The starting design is an 80-residue helical minibinder that lies against glutathione S-transferase omega from Amniota, on a surface formed mostly by helices.

Target sequence: RSGGSRSAAPGPVPEGVIRLYSMRFCPFAQRTRLVLRAKGISHEVININLKNKPDWFFEKNPFGLVPVLETSKGQLIYESPITCEYLDDAFPGRKLMPSDPYERAFQKMLLEHFSKVLYDQSLHVLGCMSLS

Starting binder sequence: MSEEERLEYIREFILLGFEDLFGEKLEETDEAAIKAVKKLDELFLKVSDNHSKFSLAIYLAYYVRAFKSAEEFKAYLLSQ

Modelled complex:
């Protein structure tokens, strides 16, 4: 957590590591952290002050939202479900998604329904806005 | 996925998410953990009986994050 500097842009991502730009209490960024942990992916985390975002962070995501993944080749992936699917596809180990194209599409459809059904019934939205 | 596999996976992600968010371990035998697994399984089945590990992982981050602290999480679940 220290070294997630606000004023200076971080250097390139080291080989063998994927970087996550995050904020600890953001539920969308937590999706990505849980997938990284569940699949045993070597990673580093830079926490972003979402209340006073550094200018360089808009180079990682023009919307200025977390989560964002950055590869050692400088590739950027954002939108929390997209980051999760990327990690599942790009890294070996425990598969989270079914392999059948229809079943994959069905799981993505469930995400749309889940947000509408459970959000209305049980939970309030906290201040992290990586997806909503 | 069998019912047994689904419940085990929900439990795994609740425990993992709790530790990730609050920095302390939640035992699977904790009454709040047991109630959370049961409550979330009931909610997920309301949406579909064809969940994958992917959809469950994404849903579970929302639930744990609704609480500001480990104490609030436990107090809510124990009141259910």
């Amino acid at each position: 957590r220290s070294g997630g500097s606000r004023s200076a842009a971080p250097g390139p991502v080291p080989e063998g590591v994927i970087r996550l730009y995050s904020m600890r209490f953001c539920p969308f960024a937590q999706r990505t952290r849980l997938v990284l942990r569940a699949k045993g992916i070597s990673h580093e985390v830079i926490n972003i002050n979402l209340k006073n975002k550094p200018d360089w962070f808009f180079e990682k995501n023009p919307f200025g939202l977390v989560p964002v993944l950055e590869t050692s080749k400088g590739q950027l992936i954002y939108e929390s479900p997209i980051t999760c699917e990327y990690l599942d596809d790009a890294f070996p180990g425990r598969k989270l998604m079914p392999s059948d194209p229809y079943e994959r599409a069905f799981q993505k459809m469930l995400l749309e329904h889940f947000s509408k059904v459970l959000y209305d019934q049980s939970l309030h939205v906290l201040g992290c806005m990586s997806l909503s | 996925m069998s019912e047994e596999e689904r419940l085990e996976y929900i439990r795994e992600f609740i425990l993992l998410g709790f530790e990730d968010l609050f920095g302390e371990k939640l035992e699977e035998t904790d009454e709040a953990a047991i109630k959370a697994v049961k409550k979330l399984d009931e909610l997920f089945l309301k949406v579909s009986d064809n969940h994958s590990k992917f959809s469950l992982a994404i849903y579970l981050a929302y639930y744990v994050r609704a609480f500001k602290s480990a104490e609030e999480f436990k107090a809510y679940l124990l009141s259910q």

The binder's third helix supplies much of the interface, setting Phe54, Ile58 and Tyr59 against a largely nonpolar patch around target Leu111. From the first helix, Glu12 and Asp20 form salt bridges with target arginines, while the second helix and the following loop meet target Phe114, Leu110 and Gln107. All structures and binding effects described here come from computation rather than measurement.

The first mutant combines L16V, S48E and Y59Q. Binder Leu16 grazes target Leu34 and Arg37, Ser48 rests on target Leu110, and Tyr59 lies against target Leu110, Leu111 and Phe114, hydrogen bonding to the backbone of both leucines. This sequence is predicted to bind far more loosely than the start. No reliable pose emerges, and although lost nonpolar contact may contribute, no single change can be blamed.

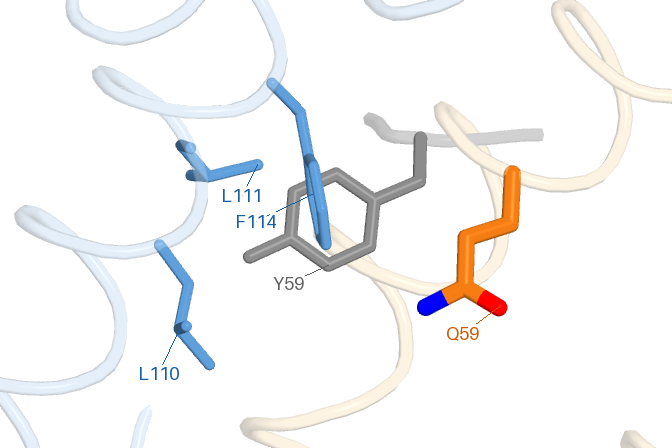
Y59Q beside target Leu110, Leu111 and Phe114, with the old side chain gray, the new one orange and target residues blue. Dashes in these pictures mark polar contacts in a single prediction; the text goes by what most predictions agree on, which may be fewer bonds.

Y62D replaces a binder ring that contacts target Phe28, Arg31 and Leu123. When modeled, it appears to leave binding about the same, so the starting design stays. The aspartate forms a salt bridge with Arg31, which may roughly repay the loss of the ring's packing.

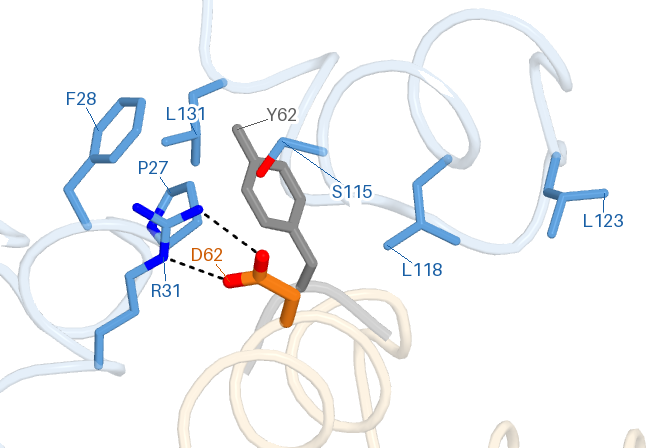
Y62D among target residues including Phe28, Arg31 and Leu123.

K46R, S55E and I58E come together. Binder Lys46 brushes target Gln121, Ser55 hydrogen bonds to target Gln107, and Ile58 sits among target Arg31, Pro81, Cys84 and Leu111. The predicted effect is strongly detrimental, with no dependable pose. Placing two carboxylates near a nonpolar patch is a plausible cost, though the changes are not separated.

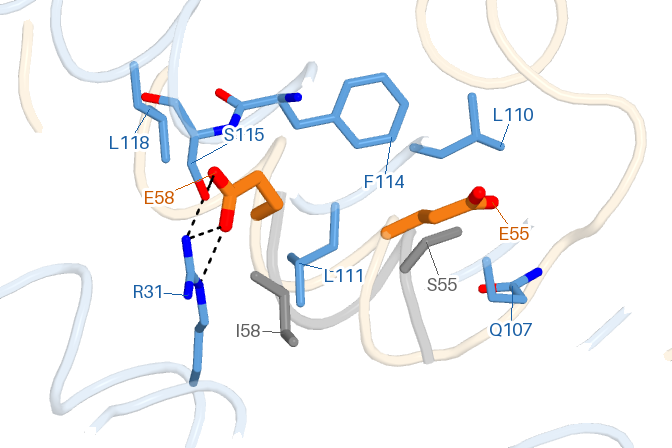
I58E and S55E near target Arg31, Gln107 and Leu111.

S55L alone replaces the serine that bonds to target Gln107. According to the prediction, it severely compromises binding, and the complex cannot be placed with confidence. Leucine, like glutamate, is larger than serine and lacks its hydroxyl, suggesting that this position needs a small hydrogen-bonding side chain.

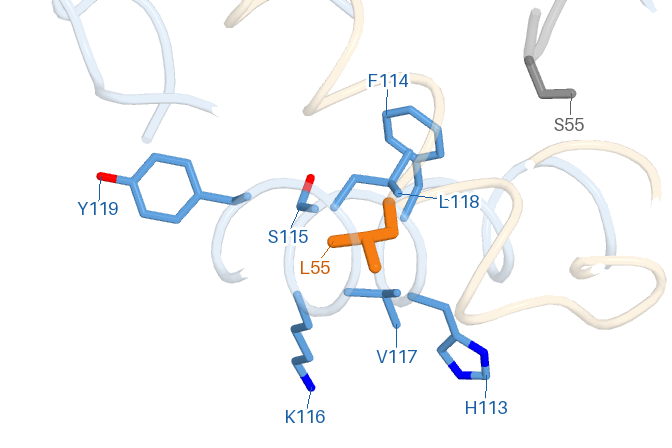
S55L laid onto the earlier design's pose, with target residues His113 through Tyr119.

Y59M exchanges the third-helix tyrosine that touches target Leu110, Leu111 and Phe114. The sequence containing it is predicted to bind more tightly and becomes the best design so far. Methionine keeps the contact with Phe114 but gives up both backbone hydrogen bonds. A flexible nonpolar chain may fit here more easily, although the contacts alone do not explain the gain.

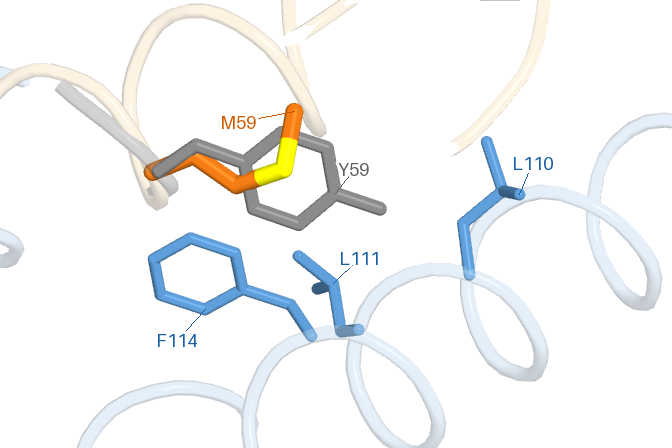
Y59M beside target Leu110, Leu111 and Phe114.

Y62D is next made alongside Met59, where binder Tyr62 touches target Pro27 and Tyr119. In the model it greatly enhances binding, and it is carried forward. Asp62 pairs with target Arg31 and contacts Phe114, and the pose shifts, bringing binder Lys39 to target Gln121 and binder Leu43 to target Val117. Since the same change makes little difference with Tyr59 present, methionine probably lets the binder settle into a position that profits from the salt bridge.

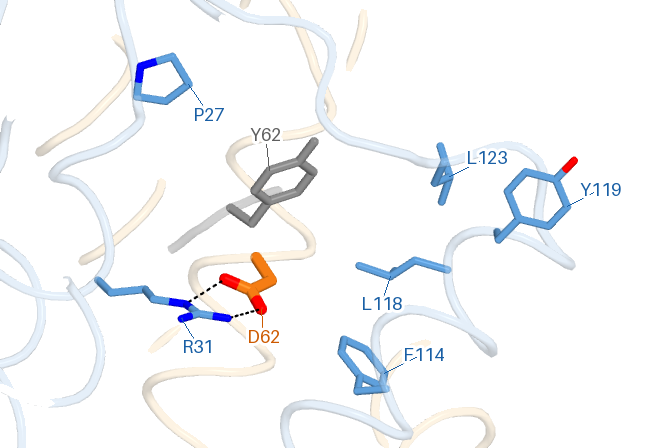
Y62D with target Pro27, Arg31, Phe114 and Tyr119.

The next mutant carries F44A, L60A and R65S. Binder Phe44 and Leu60 now have no consistent target contact, while Arg65 touches target Pro27 and Val125 and lies close to the positive charge of Arg31. The computed verdict is beneficial, and all three join the best design so far. Ser65 meets target Pro27 and Gln30, and Ala44 and Ala60 lightly touch target Phe114 and Leu34, respectively. Relief of charge repulsion may help, but the credit belongs to the set.

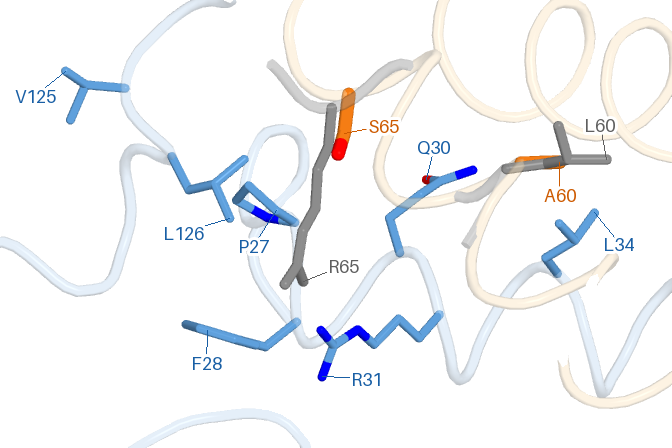
R65S and L60A near target Pro27, Gln30, Arg31 and Leu34.

L43Y, S65I and F67N alter a leucine lying on target Phe114, Val117 and Gln121, the serine beside target Pro27 and Gln30, and a loop phenylalanine on target Leu123. This sequence is expected to bind more loosely and is set aside. Ile65 adds contact with target Phe25, but Tyr43 only skims the surface and Asn67 has no lasting partner. Those losses of nonpolar packing may outweigh the addition.

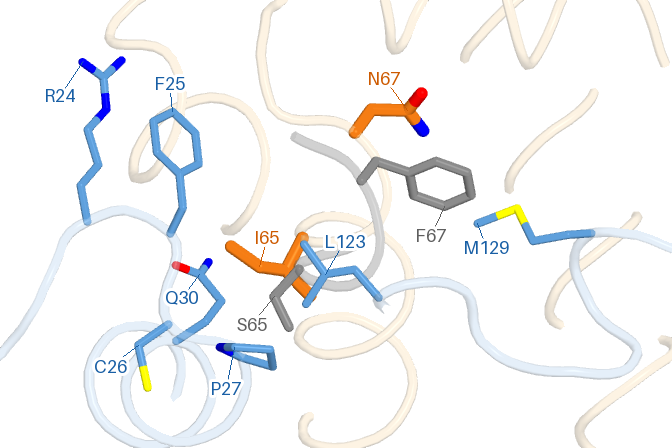
S65I and F67N with target Phe25, Pro27, Gln30 and Leu123.

L21N, Y63F and A66Q follow. Binder Leu21 contacts target Phe25 and Gln30 and makes a backbone hydrogen bond to Arg24, while binder Tyr63 and Ala66 both touch target Leu123. Modeled together, the changes leave binding essentially unaffected and are not kept. Asn21 retains only Gln30, Phe63 grazes target Leu118, and Gln66 reaches target Leu118 and Val125, so gains and losses may cancel.

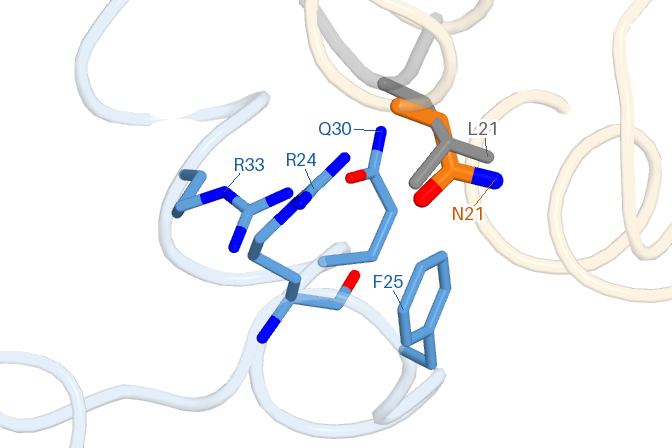
L21N beside target Arg24, Phe25, Gln30 and Arg33.

H51G removes a binder loop side chain in slight contact with target Gln107 and Leu110. The predicted effect is inconsequential, and histidine stays. Glycine makes the same faint contacts, suggesting that the imidazole ring contributes little.

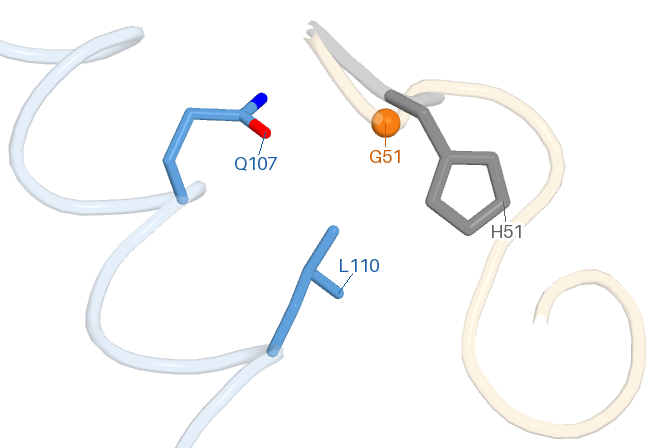
H51G near target Gln107 and Leu110.

K68F changes a lysine in the loop after the third helix, where it only just reaches target Phe25. By the calculation, it badly compromises binding and leaves no trustworthy pose. So marginal a contact does not explain so large an effect.

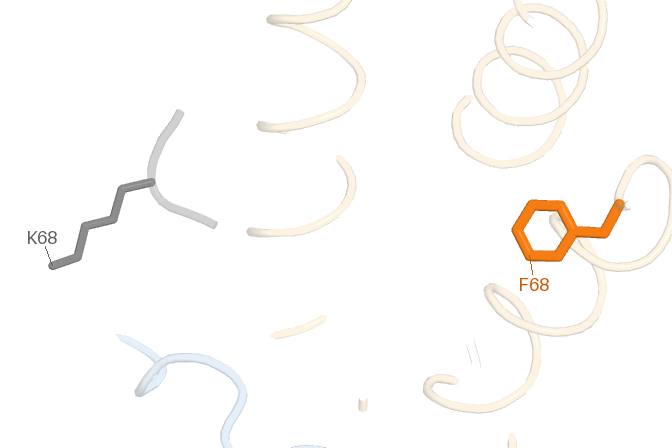
K68F laid onto the earlier design's pose, with no target residue close enough to draw.

I58L swaps an isomer into the third helix, where isoleucine fits against target Arg31, Cys84 and Leu111. The resulting sequence is predicted to bind far more loosely, and its placement is uncertain. Because size and hydrophobicity hardly change, the site probably depends on the particular branching of isoleucine, which the earlier glutamate also lacks.

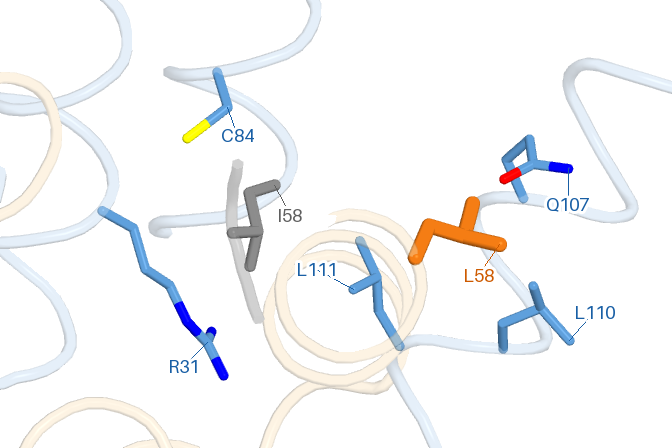
I58L laid onto the earlier design's pose, near target Arg31, Cys84 and Leu111.

Y76I replaces a fourth-helix tyrosine that leans on target Leu123. As modeled, it sharply impairs binding, with no well-defined complex. The shorter side chain might fail to reach Leu123 or might disturb the binder's own fold, and the contacts cannot distinguish these possibilities.

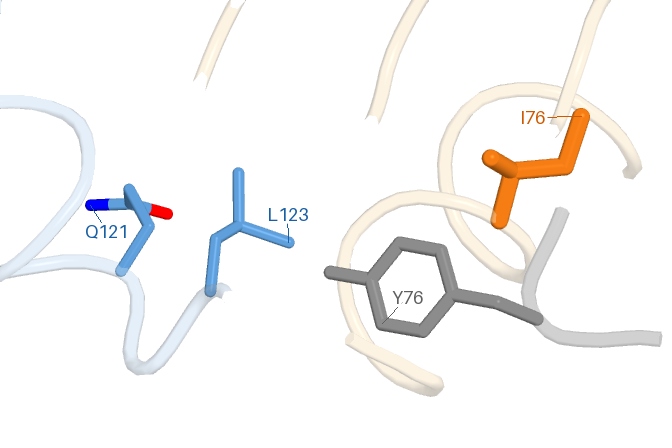
Y76I laid onto the earlier design's pose, beside target Gln121 and Leu123.

L21N is then made alone, at the leucine touching target Arg24, Phe25 and Gln30. The computed verdict is neutral, and leucine is retained. Asparagine again keeps only Gln30, and binder Phe22 also loses target Phe25, which suggests that packing at this edge is dispensable.

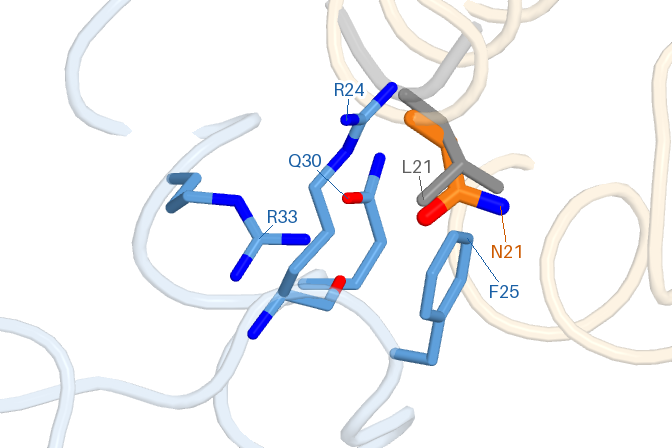
L21N with target Arg24, Phe25, Gln30 and Arg33.

Y9I, L16F and D20L all fall in the first helix. Binder Tyr9 brushes target Arg94, Leu16 lies on target Leu34, Arg37 and Ala38, and Asp20 hydrogen bonds to target Gln30 and pairs with Arg33 and Arg37. The prediction is that they greatly weaken binding, and no credible pose remains. Losing two salt bridges and crowding position 16 are both plausible causes, but neither is isolated.

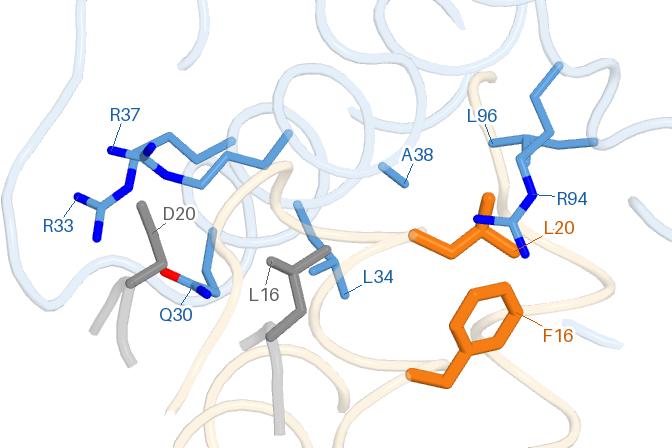
D20L and L16F laid onto the earlier design's pose, near target Gln30, Arg33, Leu34 and Arg37.

K68I puts an aliphatic side chain in place of the loop lysine that grazes target Phe25. This sequence is predicted to bind far more loosely, without a reliable pose. The contacts again offer no explanation, though two nonpolar replacements with the same outcome suggest that the loop needs lysine's charge or polarity.

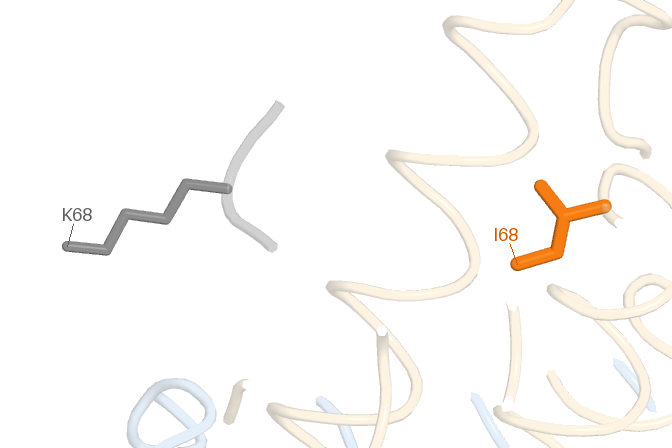
K68I laid onto the earlier design's pose, with no target residue near enough to show.

L21F introduces a ring where leucine meets target Arg24, Phe25 and Gln30. In the model, binding appears about the same, and the change is not adopted. Phenylalanine keeps Phe25 and Gln30 but loses the backbone hydrogen bond to Arg24. Taken with asparagine, it points to a position tolerant of both size and polarity.

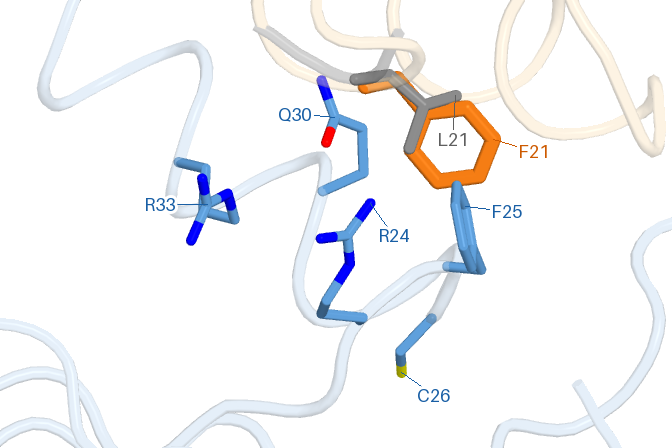
L21F beside target Arg24, Phe25 and Gln30.

The best design overall carries F44A, Y59M, L60A, Y62D and R65S. It is predicted to bind far better than the start, with a confidently modeled interface.

Final binder sequence: MSEEERLEYIREFILLGFEDLFGEKLEETDEAAIKAVKKLDELALKVSDNHSKFSLAIMAADYVSAFKSAEEFKAYLLSQ

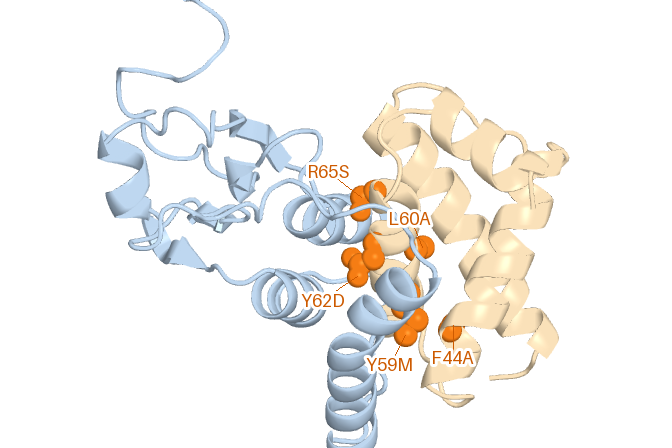
The whole final complex, with the target pale blue, the binder pale orange and side chains that differ from the start shown as orange spheres.

The predictions favor a binder whose third helix fits the target's nonpolar patch closely: isoleucine at 58 against target Cys84 and Leu111, and flexible methionine at 59 against target Phe114. Binder Phe54 also packs extensively there, though it is never varied. Around this core they favor a small hydroxyl side chain at 55 for target Gln107 and acidic groups facing the target's arginines. Binder Asp62 opposite target Arg31 is the clearest case, provided Met59 accompanies it, while the support for binder Asp20 opposite target Arg33 and Arg37 comes from a combined change. Grouped changes likewise favor small residues at 44, 60 and 65, and keeping binder Leu16, Leu43 and Phe67 for nonpolar packing.

Binder positions 21 and 51 appear permissive. The predictions disfavor bulk at 55, even a conservative swap at 58, nonpolar residues at 68 and isoleucine in place of Tyr76, the last two showing that a residue with little target contact is not necessarily free to change.